The target is a bacterial toxin of the RelE/ParE family, one half of a toxin-antitoxin system, and the binder is a nanobody.

Target sequence: MKPLSFHPEIAIDIKGSYNWYEKQLEGLGKEFLYELENGFEAIQNFPNAWANYQYDFKRYILNKFPFSIIYKESNEEIFIIVVMHNSRKPNYWADRII

Starting nanobody: EVQLVESGGGLVQPGGSLTLSCAASGFTDDPYIEAWYRQAPGKKRELVAGIILGRYEFYADSVKGRFTISRDNAKNSVYLQMNSLRAEDTAVYYCAADSDSDSSSGDFDYWGQGTLVTVSS

Predicted starting complex, target first:
Amino acid sequence: MKPLSFHPEIAIDIKGSYNWYEKQLEGLGKEFLYELENGFEAIQNFPNAWANYQYDFKRYILNKFPFSIIYKESNEEIFIIVVMHNSRKPNYWADRII
Amino acid sequence: EVQLVESGGGLVQPGGSLTLSCAASGFTDDPYIEAWYRQAPGKKRELVAGIILGRYEFYADSVKGRFTISRDNAKNSVYLQMNSLRAEDTAVYYCAADSDSDSSSGDFDYWGQGTLVTVSS
């Protein structure tokens, strides 16, 4: 099982979304974090199971929230590049690819 | 009252190692994200490393492979193991954490006061 690694801006992605959901309903942000954790585990366990996306990345879509985890498997690791709302375009995180 | 207290800073030669500690107290819920930042004189504060849900580590490119973040749940503490230190690692290192929805921005709500790391040849 390959290790996960994360782009450092993932912290901002998660914090922004967590804060927004907690403002809507107390506890909803925690549910969002639970879904993210399940998603990270699913990606780590089955890195080839999810849909192809752009730039040779793959996309895992959360069940209860309109968010996606975008990642890429290499020989050494599974790289998580962004946690994004499903309506966002990939050009806003394209700078992370470099 | 939430408190984050850094320790472990000091003077070290290039190529040396240090371990920074961040002890957390006063949180009602465990932090879902913890991070280390650093700020060198005249520069912007920058992310060094972080840990999500006590499990998922992330690193700035400049420290990847040299620094390791870890968490001790029993002590409610976060550590930064810094190896192969370089002059450009000289900075004040801050720990940061979030555990609730108080923030209206993307910045962390809780910060320590910092610990100085000096790497000099």
């Amino acid at each position: 099982m390959k290790p996960l690694s994360f782009h450092p801006e993932i912290a901002i992605d998660i914090k922004g979304s967590y804060n927004w959901y907690e403002k809507q309903l107390e506890g909803l942000g925690k549910e969002f974090l639970y879904e993210l954790e399940n998603g990270f585990e699913a990606i780590q366990n089955f890195p080839n199971a999810w849909a192809n996306y752009q730039y040779d990345f793959k996309r895992y879509i959360l069940n209860k929230f309109p968010f996606s985890i975008i990642y890429k498997e290499s020989n050494e690791e599974i790289f998580i590049i962004v946690v994004m709302h499903n309506s966002r375009k990939p050009n806003y995180w394209a700078d992370r690819i470099i | 009252e939430v408190q984050l207290v850094e320790s472990g800073g000091g003077l070290v030669q290039p190529g040396g190692s240090l371990t920074l500690s961040c002890a957390a107290s006063g949180f009602t819920d465990d932090p879902y994200i913890e991070a280390w930042y650093r700020q060198a004189p005249g520069k912007k504060r920058e992310l060094v490393a972080g840990i999500i849900l006590g499990r998922y580590e992330f690193y700035a490119d400049s420290v990847k492979g040299r620094f390791t973040i870890s968490r001790d749940n029993a002590k409610n503490s976060v550590y930064l193991q810094m190896n192969s230190l370089r002059a450009e690692d000289t900075a004040v290192y801050y720990c940061a954490a979030d555990s609730d929805s108080d923030s209206s921005s993307g910045d962390f709500d809780y910060w320590g006061q910092g610990t100085l790391v000096t790497v000099s040849s």

Numbering runs sequentially along each chain, with no antibody scheme. The target's site spans a strand carrying L4 and F6, a loop at P8, a helix bearing A11, I14, K15, Y18 and N19, and a second helical stretch with L33, E37 and F40. The effects described here, like the structures, come from computation and not from experiment.

## Design 1: I52→L/R55→F

Per the model, I52→L/R55→F moves binding downward from the start. In the starting CDR2, I52 rests on target I14, and R55 forms salt bridges with target E37 and E41. The variant cannot be placed reliably. Losing that charge pairing is a plausible cause, but the two changes cannot be separated.

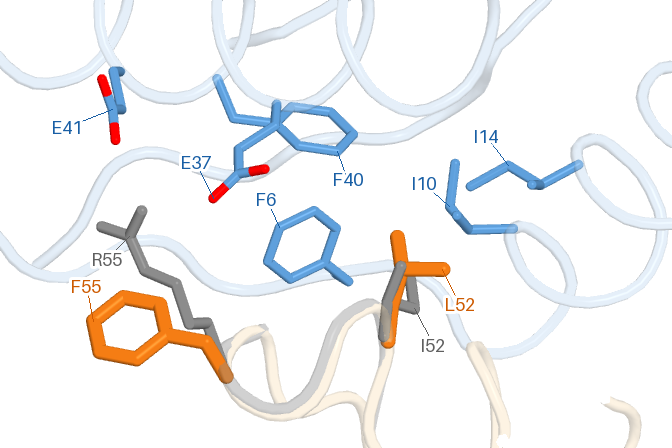
I52→L/R55→F, with old side chains gray, new ones orange, and target residues including I14, E37 and E41 blue. Only one of the repeated predictions is pictured each time, with dashes for its possible hydrogen bonds; the text counts only contacts that most of the models share.

## Design 2: L53→I

In silico, L53→I should leave affinity about where it is. Leucine lies against target L33 and E37, while its β-branched isomer keeps only L33. The swap seems tolerated, and the starting design remains the current lead.

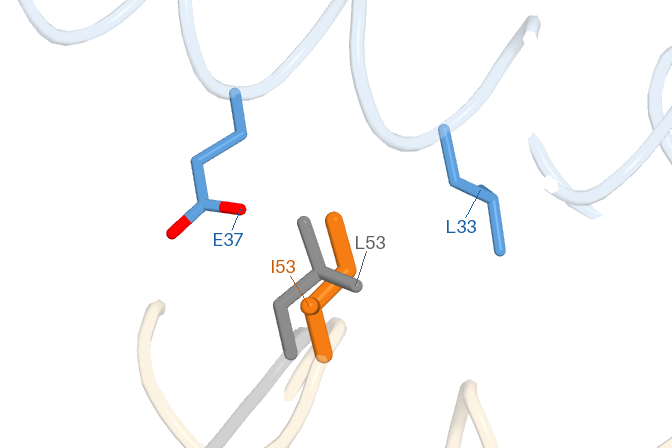
L53→I beside target L33 and E37.

## Design 3: E57→T/D100→L

Adding E57→T/D100→L is predicted to make binding tighter. Binder position 57 only grazes the target strand, before and after. In CDR3, D100 hardly reaches target Y18 and N19, whereas leucine settles against the Y18 ring. The pose shifts, and binder Y32 leaves Y18 and hydrogen-bonds to the backbone of target A11. Covering an aromatic ring with leucine is an attractive explanation, though neither change is tested alone. Both enter the current lead.

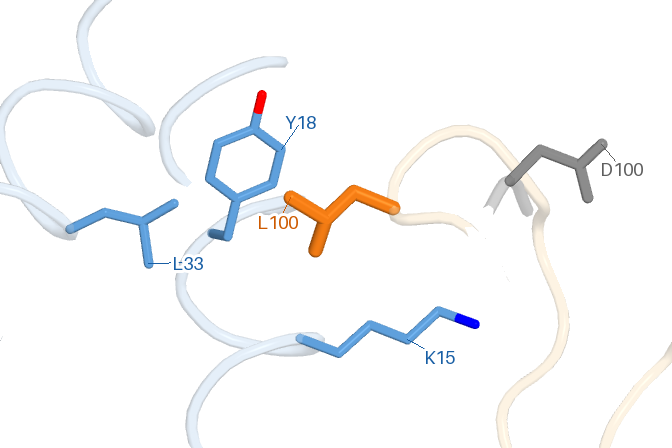
D100→L near target K15, Y18 and L33, with the old binder laid onto the new pose.

## Design 4: Y56→R/S99→D

With Y56→R/S99→D, modelled binding falls below that of the current lead. Binder Y56 lies across target F6, E37 and F40. Arginine keeps F6 and pairs with E37 but gives up F40, while binder D99 finds no steady partner. The salt bridge may be poor compensation for aromatic packing.

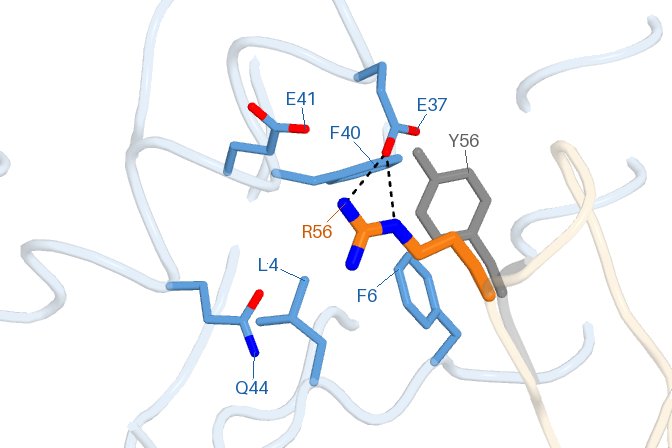
Y56→R among target F6, E37 and F40.

## Design 5: Y56→F

By computation, Y56→F should lower affinity. The ring keeps target F6, E37 and F40 and even adds L4. However, the pose shifts: binder Y32 loses its hydrogen bond, and binder I52 comes off target I10 and A11. Only a hydroxyl has gone, so it may help set the binder's orientation, although the contacts do not show how.

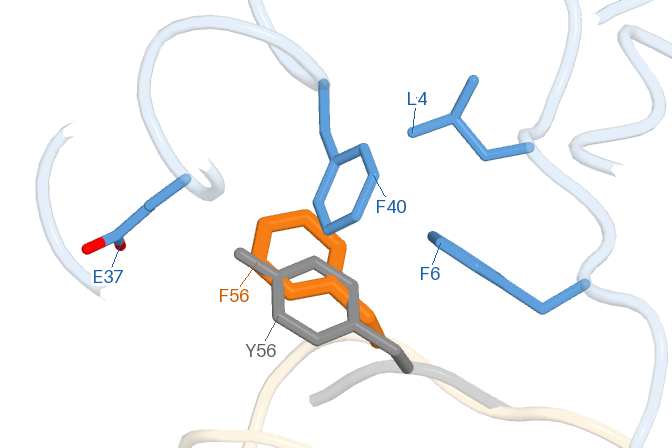
Y56→F with target L4, F6, E37 and F40.

## Design 6: Y56→N/T57→F

Introducing Y56→N/T57→F is expected to make binding far weaker. No dependable pose emerges. Asparagine is probably too small and polar to replace a ring against target F6 and F40, but this pair alone cannot assign the blame.

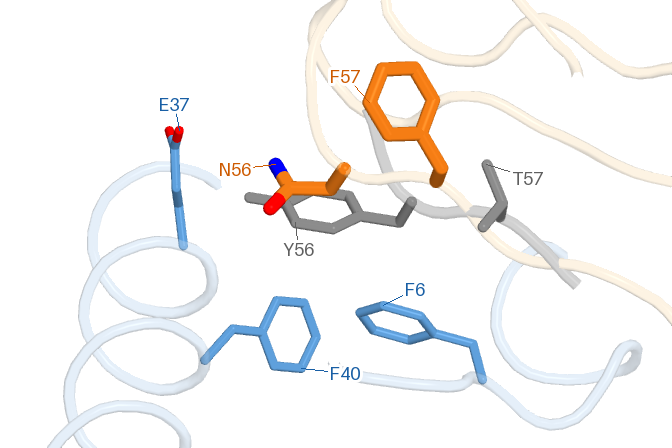
Y56→N/T57→F near target F6, E37 and F40.

## Design 7: T57→F

After T57→F alone, predicted binding moves upward. Threonine only brushes target F6, whereas F57 makes a main-chain hydrogen bond to its backbone. Binder P31 also gains target Y18 and L33, and L100 bonds through its backbone to target N19, though binder Y32 loses contacts. The benefit may therefore come from how the binder sits. F57 joins the current lead, and its result points to N56 as the trouble in the previous design.

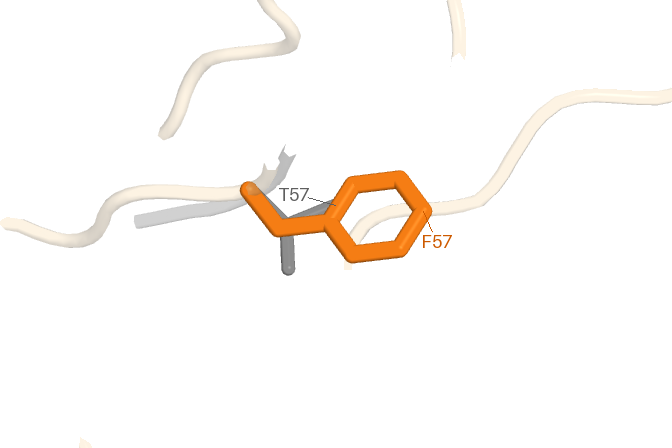
T57→F, with no target residue close enough to draw.

## Design 8: D102→Y

In silico, D102→Y should reduce affinity. The backbone of binder D102 hydrogen-bonds to target K15 and N19, and tyrosine scarcely reaches either. The bulky ring may disfavor the CDR3 conformation that presents this stretch of backbone.

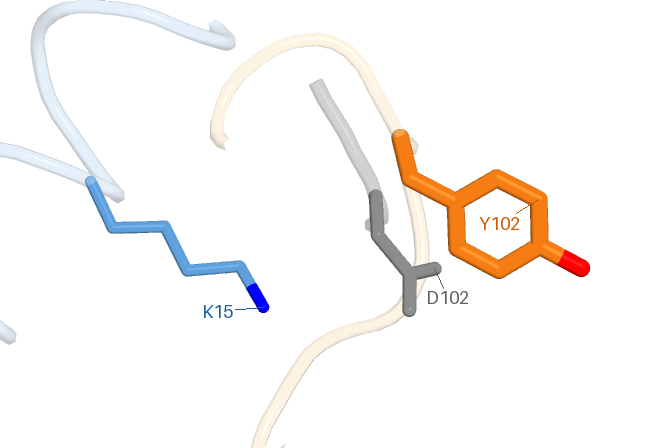
D102→Y beside target K15.

## Design 9: S104→W

Adding S104→W should make no real difference to modelled binding. Tryptophan leans on target K15, which serine only skims, and binder S99 gains a backbone hydrogen bond to the same lysine. The extra contact brings no evident benefit, so S104 stays.

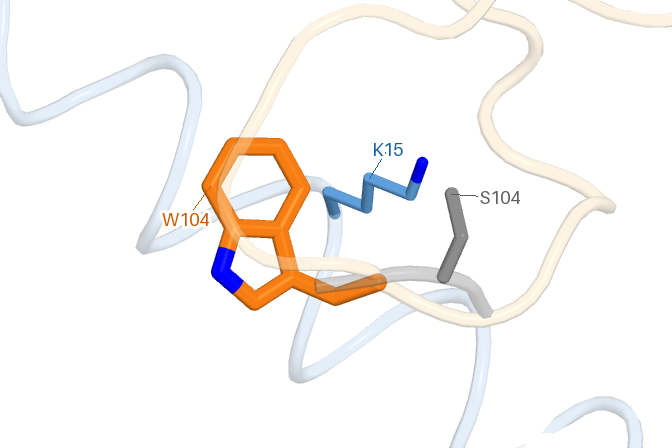
S104→W beside target K15.

## Design 10: I52→F

Per the model, I52→F lifts binding above the current lead. Isoleucine touches target I10, A11 and I14, all on one helix. Phenylalanine keeps A11 and I14 and extends to target F6 and F40, apparently filling a hydrophobic space between strand and helices. Binder Y32 regains its bond to target A11, while binder P31 loses its packing. The change is carried forward.

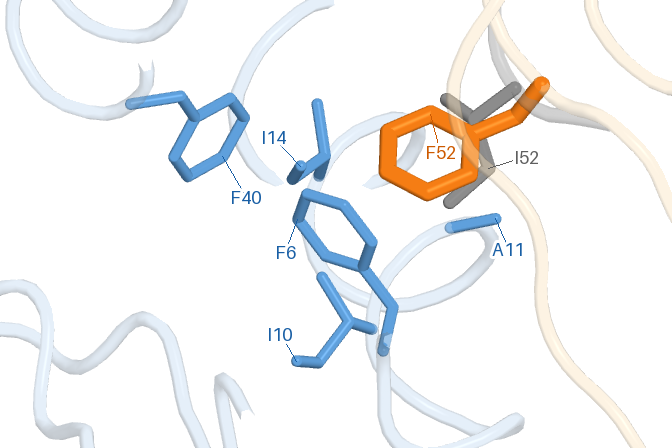
I52→F among target F6, I10, A11, I14 and F40.

## Design 11: F57→T/S99→D

By computation, F57→T/S99→D should not appreciably alter affinity. Position 57 keeps its hydrogen bond to target F6, and position 99 keeps its own to target K15. Both use the binder's backbone, which probably explains the tolerance. The current lead is unchanged.

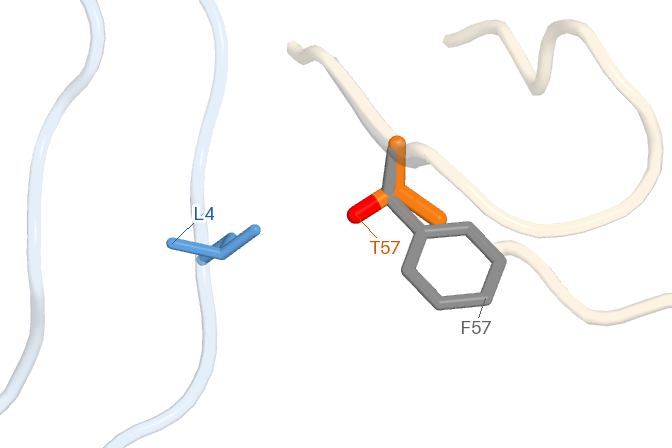
F57→T near target L4.

## Design 12: D98→W

Putting D98→W into the binder is predicted to make binding much weaker. Aspartate forms a salt bridge with target K15, while tryptophan merely lies against K15 and Y18. The pose shifts, and binder Y32 loses its hold on target A11 and K15. New hydrophobic contacts appear, but seemingly cannot make up for the lost charge pair and the rearrangement.

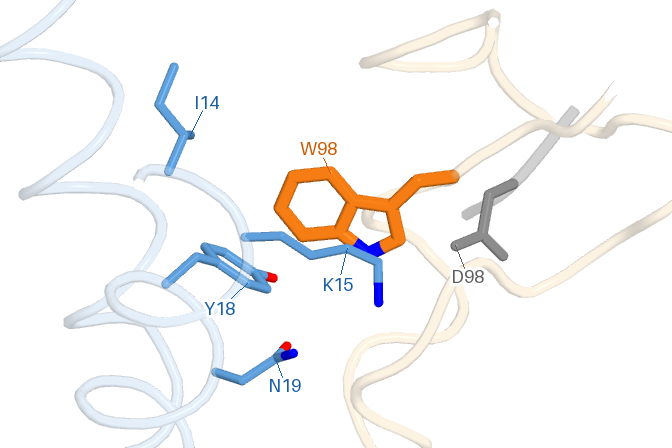
D98→W with target I14, K15, Y18 and N19.

## Design 13: F57→T

With F57→T alone, modelled binding moves neither up nor down. Threonine now holds the backbone bond to target F6 that it lacked earlier, and only binder I33's contact with target A11 is lost. Perhaps binder F52 seats CDR2 well enough to make the ring at 57 dispensable. The current lead keeps F57.

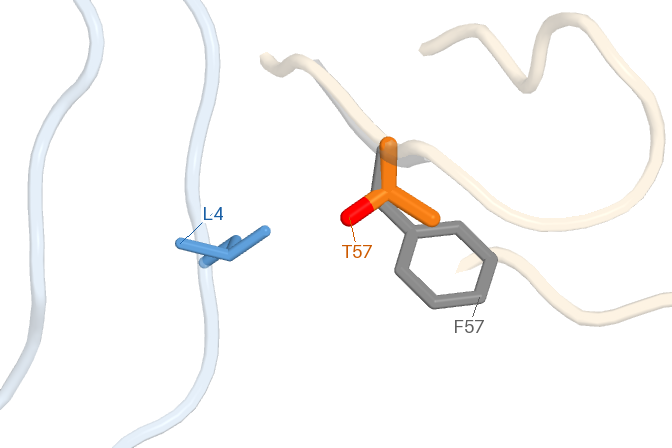
F57→T beside target L4.

## Design 14: Y56→W

In silico, Y56→W should leave affinity essentially unchanged. The indole retains target L4, F6 and F40 and hydrogen-bonds to E37. Like tyrosine, and unlike phenylalanine, it combines an aromatic face with a hydrogen-bond donor, which may be what this position needs. Y56 stays.

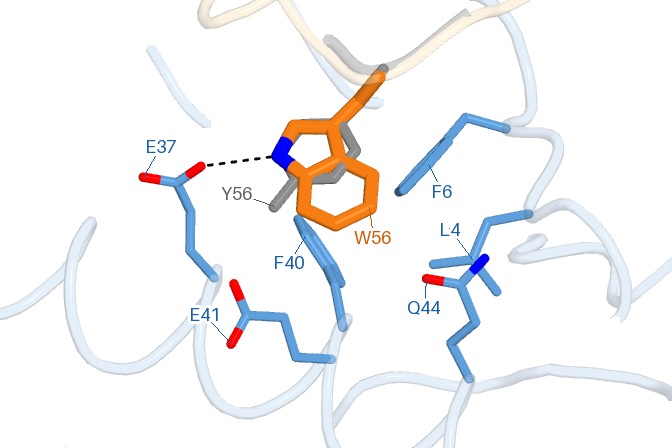
Y56→W among target L4, F6, E37 and F40.

## Design 15: Y56→D/F57→M

Adding Y56→D/F57→M is expected to weaken binding greatly, and the model finds no convincing pose. Aspartate removes the ring from target L4, F6 and F40 and would put negative charge beside target E37. Since position 57 works through its backbone, D56 is the likelier cause, though it is not isolated.

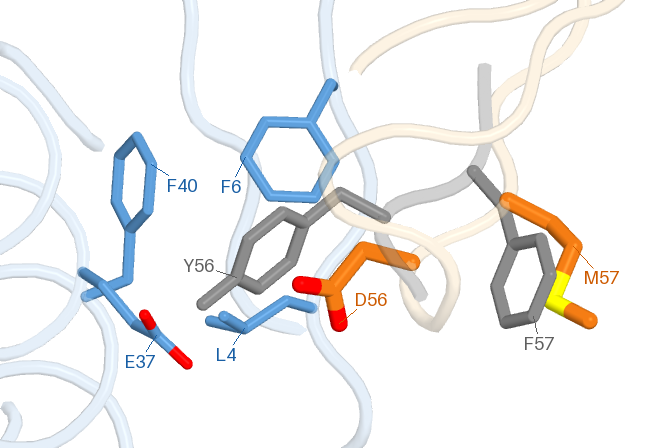
Y56→D/F57→M near target L4, F6, E37 and F40.

## Design 16: Y56→T/D98→R

After Y56→T/D98→R, predicted binding drops sharply. There is no trustworthy pose to inspect. Threonine is presumably too small to cover target F6 and F40, and arginine would face target K15 with a like charge. Either or both could account for the loss.

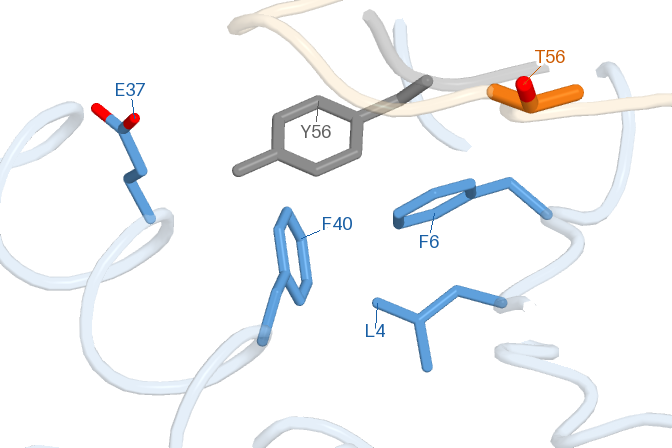
Y56→T with target L4, F6, E37 and F40.

## Design 17: F58→I/L100→D

By computation, F58→I/L100→D should lower affinity severely. In the current lead, F58 covers target F6 and P8, and L100 lies on target K15 and Y18. The variant cannot be positioned with confidence. It probably erodes hydrophobic packing in both places, but each change's share is unknown.

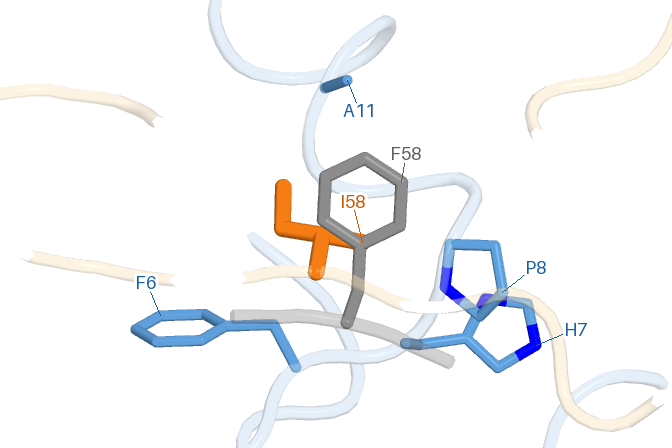
F58→I near target F6, H7, P8 and A11.

## What the target wants

The best design overall is design 10, which differs from the start by I52→F/E57→F/D100→L. Its predicted binding is far better, and its interface is modelled with confidence.

Final nanobody: EVQLVESGGGLVQPGGSLTLSCAASGFTDDPYIEAWYRQAPGKKRELVAGIFLGRYFFYADSVKGRFTISRDNAKNSVYLQMNSLRAEDTAVYYCAADSLSDSSSGDFDYWGQGTLVTVSS

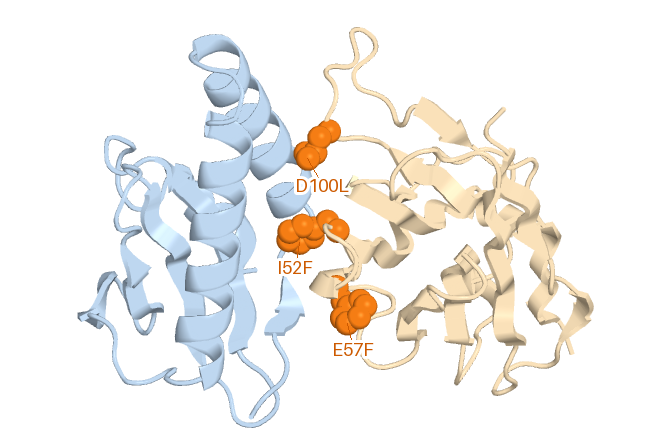
The final complex, with the target pale blue, the binder pale orange, and side chains that differ from the start as orange spheres.

The predictions favor an aromatic CDR2 gathered around target F6. Phenylalanine at binder position 52 spans the strand and helices, and F58 covers target P8, though its replacement is never tested alone. Position 56 does best with an aromatic ring bearing a donor, either tyrosine or tryptophan, next to target F40 and E37. Position 57 contributes a backbone hydrogen bond and accepts threonine or phenylalanine once F52 is present.

In CDR3, the predictions favor aspartate at 98 opposite target K15, aspartate over tyrosine at 102 and, on evidence from paired changes only, leucine at 100 against target Y18. They argue against small or charged residues at 56 and against trading the K15 salt bridge for bulk. A larger side chain is predicted to help where it fits a hydrophobic space, as at 52, but tryptophan laid against target K15 gains nothing at 104 and costs a great deal at 98.